# A nanobody against a helical face of methylmalonyl-CoA mutase

The surface covered by this nanobody was a helical patch on methylmalonyl-CoA mutase from an unclassified Candidatus Rokubacteria organism. It offered small nonpolar side chains (proline, alanine and valine) alongside charged arginines and glutamates. The structures and binding effects described here, however plausible, were all computed rather than measured.

The target, possibly a single domain of the enzyme: MGTQVAARRIRVLLVKTGLDGHDRGVLVVAKALSHAGMEVIYGGLHLRPGQIAKVAAEESVDVVGLSSLSDNHRALVPRIMEELKKVGLDDVMVLLGGFIQDEDVPVMKAAGVAEVFGVGTRLEDIAKYIRTHVRPA

The starting nanobody: EVQLQASGGGLVQAGGSLRLSCAASRSIAGVVYTGWYRQAPGKQRELVASIFRTGKTAYPDSVKGRFAISRDNAENTVYLQMNSLKPEDTAVYYCNTVTDDTRDFWGQGTQVTVSS

Here is the predicted structure of the unmutated complex.
Amino acid sequence: MGTQVAARRIRVLLVKTGLDGHDRGVLVVAKALSHAGMEVIYGGLHLRPGQIAKVAAEESVDVVGLSSLSDNHRALVPRIMEELKKVGLDDVMVLLGGFIQDEDVPVMKAAGVAEVFGVGTRLEDIAKYIRTHVRPA
Amino acid sequence: EVQLQASGGGLVQAGGSLRLSCAASRSIAGVVYTGWYRQAPGKQRELVASIFRTGKTAYPDSVKGRFAISRDNAENTVYLQMNSLKPEDTAVYYCNTVTDDTRDFWGQGTQVTVSS
């Protein structure tokens, strides 16, 4: 069979990690991804790493998008990666957005984040990245 | 209070080796990440090695293959083995340890000078 079954929508869990009052940014991304044809599950605020992994597994997501503003992403992101592995989601794409210091980007990618999107990233670039890397070629 | 002490810097000729140590004064619970950073005069601090709780390590291209990070949990110490040193590696080197309750510890720097 050389043709694929009609593609199901890409499912994205978006989560704000911690409390810093910038909820609007993650909701703007959620709207843009939904408009781009993705199924967006907004996980809300203050989910602990284990809760994020549980929701990702229960919702069978393709992508976990983390919005980290002013929180210590160097601590939280590695924990989230560990919890995803515990529930068998080693292969889920993890994206990190928000205010991420330049020196932290290599650390986040080393932890397993596929890409980091800073403040001012065009919303269509995020959607394009997901489409091309979750379902390449 | 937990303190990190970085040591092992010095003057070395290009092509030489140094081993840096970052020792904690006490065992630190819940470490998720330890990194080595460097800062040359007039430049931004940059990551040169990472080690995660899982044992995973990572390096930027500028040092990959020349630097190796390791840890000895029994001694509360993280090491940076630096081989094939170049004058461009001249910097103050710092270590950083981060815990799962978001505590962030920085060691004082140790100077590495690589002469051509």

Numbering runs sequentially along each chain and follows no antibody scheme. In the starting model, the binder's Val32, Tyr33, Leu47, Phe52 and Ala58 covered the target's Pro78, Pro106, Val107, Ala110 and Ala111. Binder Arg45, Arg53 and Asp104 formed salt bridges with target Glu103, Glu82 and Arg74, respectively. Each mutant was made from, and compared with, the best design so far, called the baseline.

## 1. T102G and D104S

Our model estimated that T102G with D104S boosted binding. In the binder's CDR3, Thr102 had rested against target Asn72 and Ala75, and Asp104 had paired with target Arg74. The new glycine only grazed Ala75, and the serine only grazed Arg74. These thinner contacts did not explain the gain, and neither mutation was tested alone. The double mutant became the baseline.

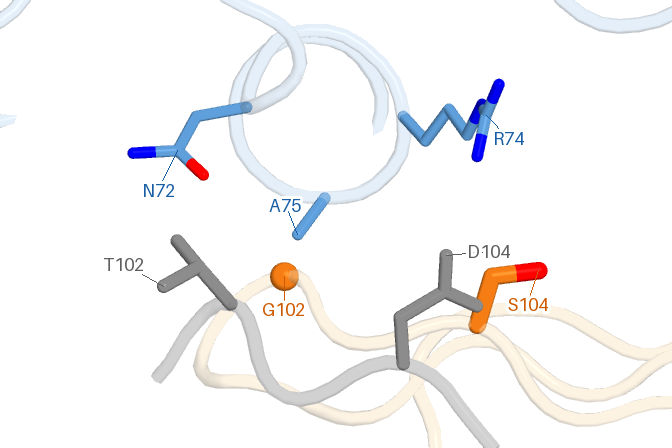
T102G and D104S, with old side chains in gray, new ones in orange, and target Asn72, Arg74 and Ala75 in blue. Dashes in these pictures mark polar contacts in a single prediction; only those that persist from model to model count as bonds in the text.

## 2. D100E and G102T

D100E with G102T was expected to leave the complex essentially unchanged. Binder Asp100 had formed a salt bridge with target Arg79; the longer glutamate still lay against that arginine, but made a backbone hydrogen bond instead. The restored binder Thr102 packed against target Ala75 again, without evident benefit. The baseline was kept.

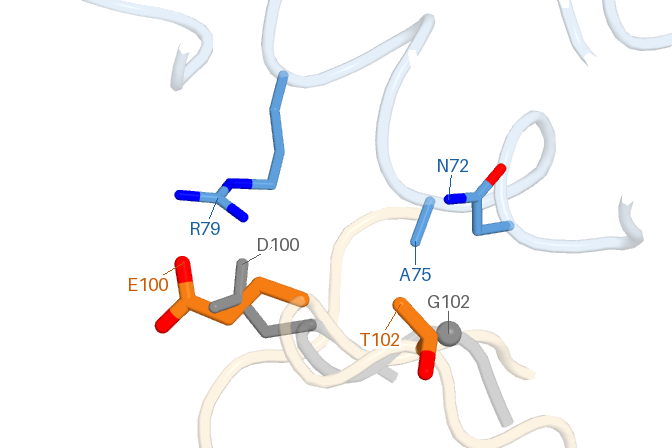
D100E and G102T beside target Asn72, Ala75 and Arg79.

## 3. Y33L and R53Y

Given Y33L and R53Y, the model expected greatly diminished binding. The binder's Tyr33, in CDR1, had covered target Val107, while its Arg53, in CDR2, had bridged to target Glu82. The mutant could not be placed reliably, so there were no new contacts to read. Losing either the aromatic ring at 33 or the charge at 53 could have been responsible, and both mutations were dropped.

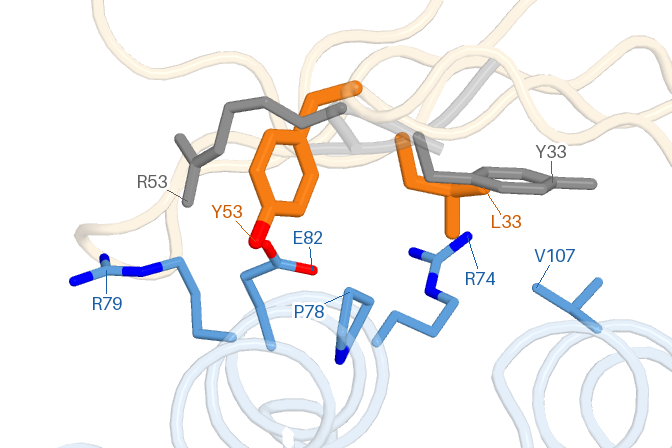
Y33L and R53Y with target Arg74, Pro78, Arg79, Glu82 and Val107.

## 4. R53D and T99N

Owing to R53D and T99N, the modelled complex weakened sharply. No dependable pose emerged, and the baseline stood. Binder Thr99 had only brushed target Ala75, so suspicion fell mainly on binder position 53, where an acid would face the target's Glu82 in place of a complementary base. This pair alone could not establish that.

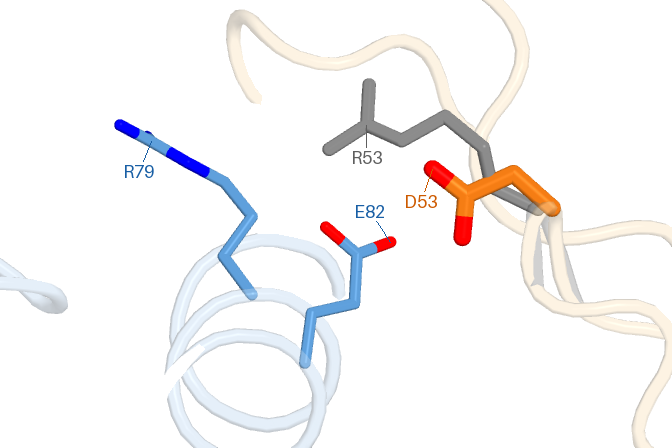
R53D overlaid on the baseline pose, with target Arg79 and Glu82.

## 5. D100E

Our model estimated that D100E alone made no appreciable difference to binding, and it was not retained. Binder Glu100 stayed against target Arg79 but lacked the aspartate's salt bridge, so either acid seemed acceptable here. Read with mutant 2, this implied that glycine versus threonine at binder position 102 mattered little, pointing indirectly to D104S as the source of the earlier gain.

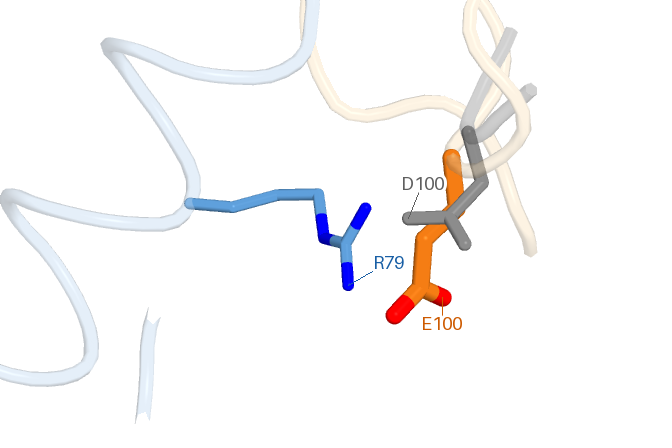
D100E next to target Arg79.

## 6. F52W and D100Y

F52W with D100Y was expected to weaken the complex severely. Binder Phe52, in CDR2, had sat on target Pro78, Ala110 and Ala111, where a larger indole may not have fitted. Tyrosine at binder position 100 also removed the charge that had paired with target Arg79. Without a trustworthy pose, both explanations remained conjecture, and the mutant was set aside.

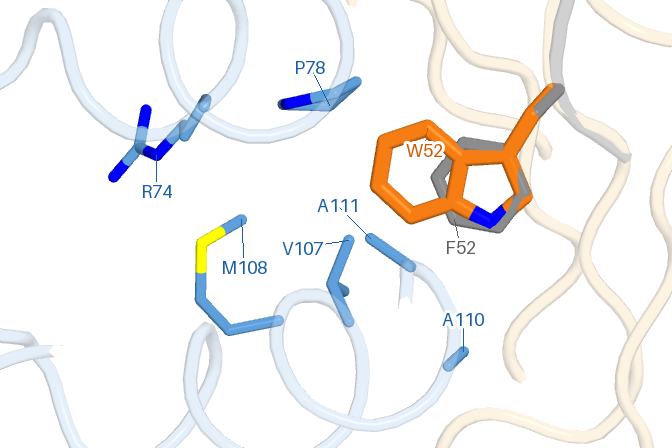
F52W overlaid on the baseline pose, among target residues including Pro78, Val107, Ala110 and Ala111.

## 7. R53E

Given R53E alone, the model expected much poorer binding. Binder Arg53 had paired with target Glu82 while lying close to the like charge of target Arg79. An acid might in principle have exploited Arg79, but the mutant found no convincing placement. The attraction to Glu82 apparently mattered more than any repulsion from Arg79, and Arg53 stayed.

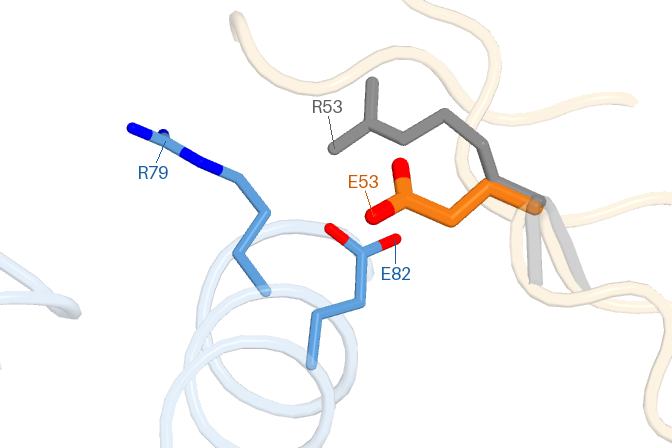
R53E superposed on the baseline pose, near target Arg79 and Glu82.

## 8. F52W and G102D

With F52W and G102D, the predicted complex became far weaker. Its geometry was uncertain, and neither mutation was kept. Tryptophan had again replaced the phenyl ring lying on target Pro78, Ala110 and Ala111, and a repeat loss with a different partner strengthened the case against it. Still, replacing binder Gly102 with a charged, less flexible residue near target Ala75 could have carried its own cost.

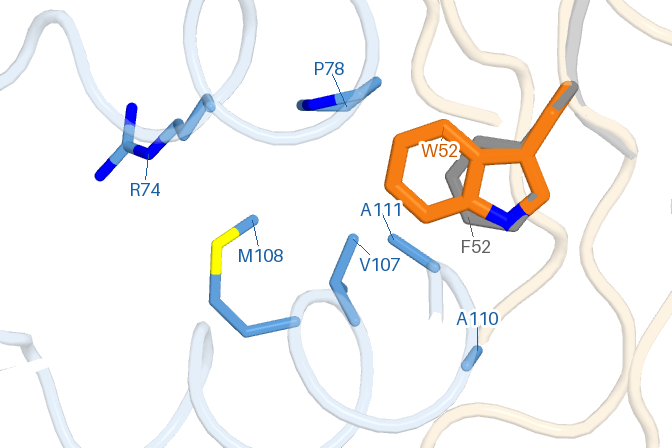
F52W placed on the baseline pose, with target Arg74, Pro78, Val107, Met108, Ala110 and Ala111.

## 9. R53K and T54S

Our model estimated that R53K with T54S greatly diminished binding. Both original CDR2 residues had engaged target Glu82, Arg53 through its salt bridge and Thr54 through packing. Conservative as the mutations were, no reliable pose survived them. Lysine keeps the charge but lacks arginine's reach and flat guanidinium group, while serine lacks threonine's methyl. Either difference might have mattered, and the baseline kept both original residues.

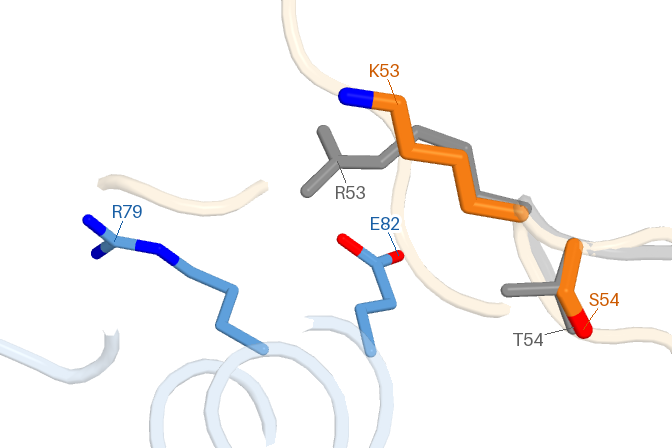
R53K and T54S overlaid on the baseline pose, beside target Arg79 and Glu82.

## 10. K56L and S104W

K56L with S104W was expected to leave a much weaker complex, and the pair was discarded. Binder Lys56 had donated a hydrogen bond to the backbone of target Ala110, which a leucine side chain cannot do. Binder Ser104 had scarcely reached target Arg74, and tryptophan added considerable bulk there. The mutant's placement was too uncertain to distinguish these possible costs.

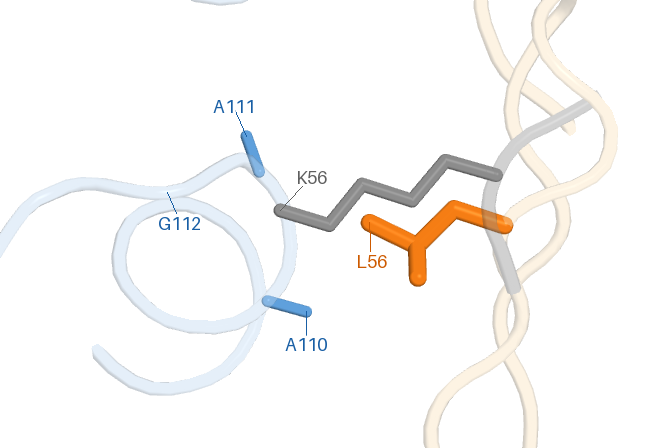
K56L with target Ala110, Ala111 and Gly112.

## 11. V32Y

Given V32Y, the model expected binding to fall steeply. Binder Val32, in CDR1, had nestled against target Pro78 and Arg79, whereas the tyrosine mutant had no well-defined pose. A compact side chain directly against a helix probably left little room for a phenol ring. Valine was retained.

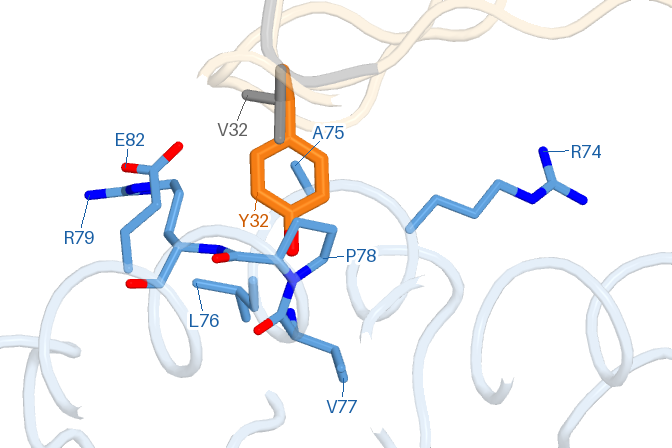
V32Y superposed on the baseline pose, with target residues including Ala75, Pro78, Arg79 and Glu82.

## 12. A29S

With A29S, the modelled complex stayed about as strong as before. Neither alanine nor serine at this CDR1 position made a persistent contact with the target, so the added hydroxyl presumably had nothing to gain or disturb. The baseline did not change.

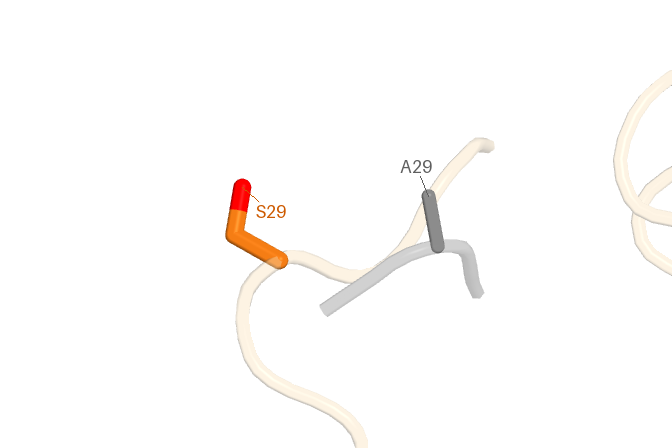
A29S, with the baseline binder overlaid on the mutant's pose and no target residue close enough to draw.

## 13. F52H and D100I

Our model estimated that F52H with D100I reduced binding drastically. Histidine put a polar ring where binder Phe52 had met the nonpolar target residues Pro78, Ala110 and Ala111. Isoleucine removed the binder carboxylate paired with target Arg79. Each was a plausible chemical mismatch, but no credible pose was available to judge from, and neither went forward.

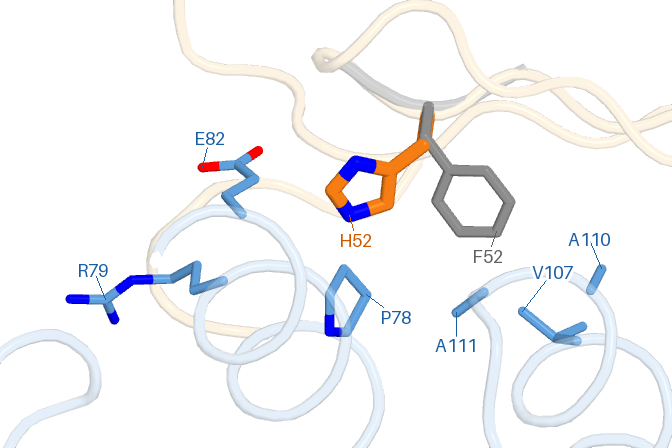
F52H overlaid on the baseline pose, near target residues including Pro78, Val107, Ala110 and Ala111.

## 14. F52L

F52L was expected to strengthen the complex, and this mutant became the baseline. Binder Leu52 kept the contacts with target Pro78 and Ala111 and gave up the one with Ala110.

The effects spread beyond CDR2. Binder Tyr33 gained packing against target Arg74. In the binder's framework, Leu47 left target Pro106 and Val107 for Glu103, where it packed and made a backbone hydrogen bond, while Arg45 lost its salt bridge to that glutamate. A smaller side chain that was still hydrophobic may have let the nanobody settle differently. That reading also fitted the earlier mutants carrying bulky tryptophan or polar histidine.

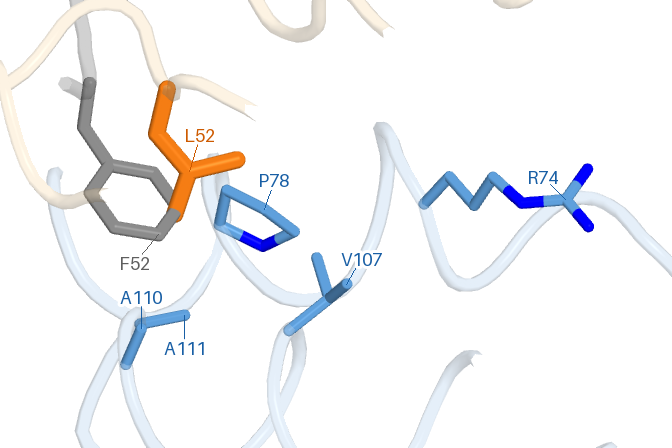
F52L among target Arg74, Pro78, Val107, Ala110 and Ala111.

## 15. S50M and A58D

Given S50M and A58D, the model expected far weaker binding. In CDR2, Ser50 had lain against target Val107, and Ala58 against target Pro106 and Val107. The mutant adopted a different pose, with binder Met50 on target Val55, and binder Asp58 hydrogen-bonded to target Gln51 and salt-bridged to target Lys54. Added bulk, added charge or both probably made the original nonpolar patch untenable. The new contacts did not appear to compensate, and the pair was rejected.

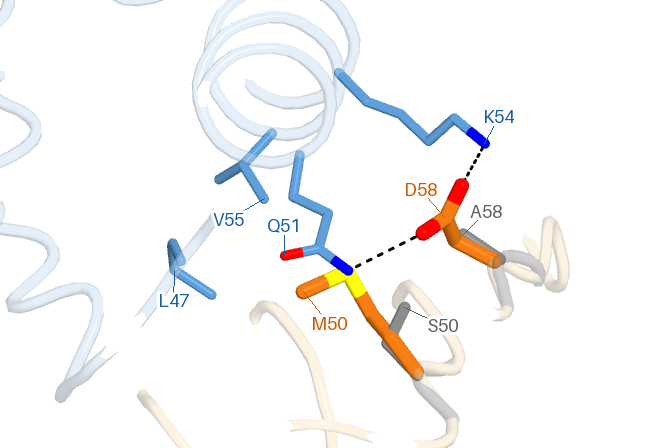
S50M and A58D, with the baseline binder overlaid on the mutant's pose beside target Leu47, Gln51, Lys54 and Val55.

## 16. V32Y and R53V

Owing to V32Y and R53V, the computed complex weakened greatly. Binder Val32 had by now been touching target Ala75, Pro78 and Arg79, and binder Arg53 had still held target Glu82. The mutant, which could not be positioned with confidence, combined a tyrosine already unfavorable on the earlier baseline with a valine unable to form that salt bridge. Their shares of the loss were unclear, and both were dropped.

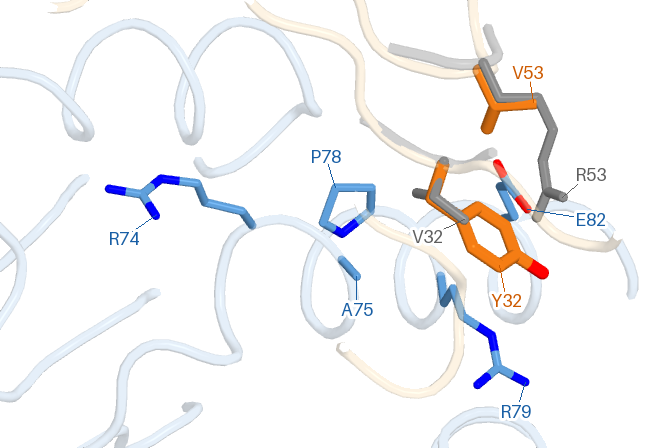
V32Y and R53V placed on the baseline pose, with target Arg74, Ala75, Pro78, Arg79 and Glu82.

## 17. R53D

Our model estimated that R53D alone severely diminished binding. A short acid replaced the binder's salt-bridge partner for target Glu82, and no reliable pose remained. This supported the suspicion raised by mutant 4 and matched the result for R53E. Every replacement tried at this position lacked the guanidinium group, which suggested that its pairing with Glu82 anchored the interface. Arg53 was kept.

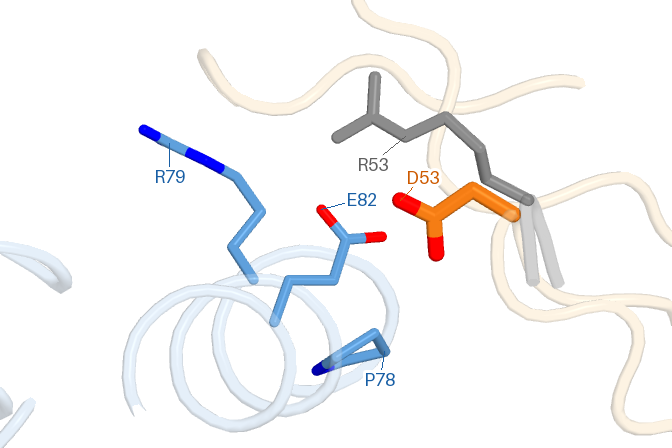
R53D superposed on the baseline pose, with target Pro78, Arg79 and Glu82.

## 18. V98I and T99D

V98I with T99D was expected to strengthen the complex, and both were carried forward. In CDR3, Val98 had contacted target Ala75, and the slightly larger isoleucine reached target Arg74 as well. Binder Asp99, like the threonine before it, only skimmed Ala75, but its neighbor Asp100 regained a salt bridge with target Arg79. Fuller packing, extra negative charge near the target's arginines, or both could have helped; the mutations were not tested separately.

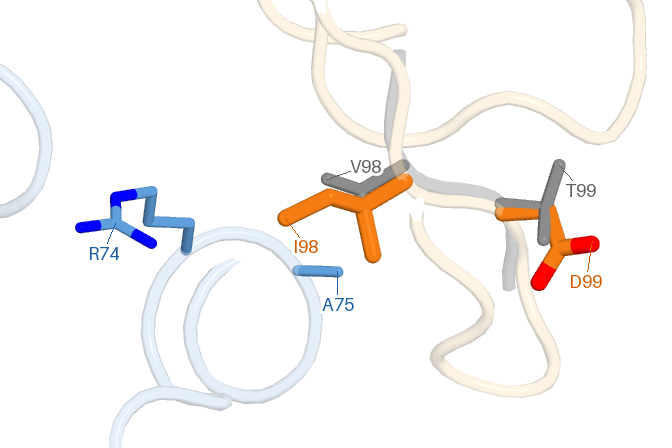
V98I and T99D beside target Arg74 and Ala75.

## The final design

Mutant 18 was the best design overall: EVQLQASGGGLVQAGGSLRLSCAASRSIAGVVYTGWYRQAPGKQRELVASILRTGKTAYPDSVKGRFAISRDNAENTVYLQMNSLKPEDTAVYYCNTIDDDGRSFWGQGTQVTVSS

It carried F52L, V98I, T99D, T102G and D104S. It was predicted to bind far better than the starting nanobody, and its interface was modelled with confidence.

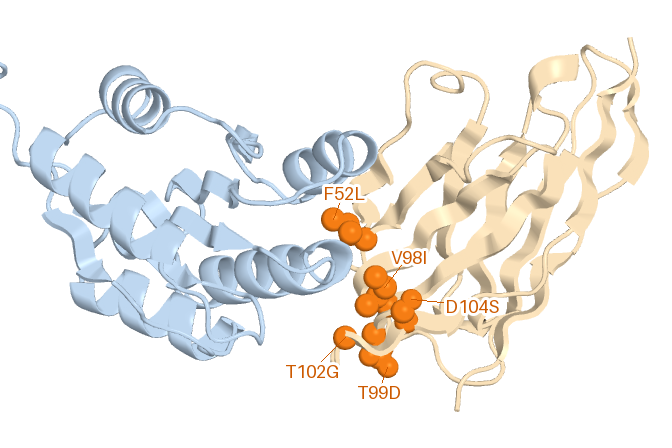
The whole final complex, with the target in pale blue, the binder in pale orange, and side chains that differ from the start as orange spheres.

## What this target wants from a binder

The predictions most consistently favored arginine at binder position 53, paired with target Glu82 and accompanied by binder Thr54. Opposite target Arg79, they accepted either acid at binder position 100. A salt bridge from binder position 104 to target Arg74 appeared dispensable.

Over the nonpolar surface, they favored modest aliphatic side chains on the binder: Val32 against target Ala75, Pro78 and Arg79, and Leu52 against target Pro78 and Ala111. Binder Ile98, on target Arg74 and Ala75, was favored together with Asp99. The binder's Tyr33 and its small Ser50 and Ala58 covered the region around target Val107, while its Leu47 and Lys56 met target Glu103 and Ala110, although none of these was mutated alone.

The clearest things to avoid in the binder were an acid at 53 and tyrosine at 32. On the weaker evidence of paired mutations, the predictions also disfavored other replacements of Arg53, tryptophan or histidine at 52, loss of the acid at 100, and bulk at 50 combined with charge at 58. Overall, they favored compact hydrophobic side chains against these helices, with complementary charges facing the target's Glu82 and Arg79.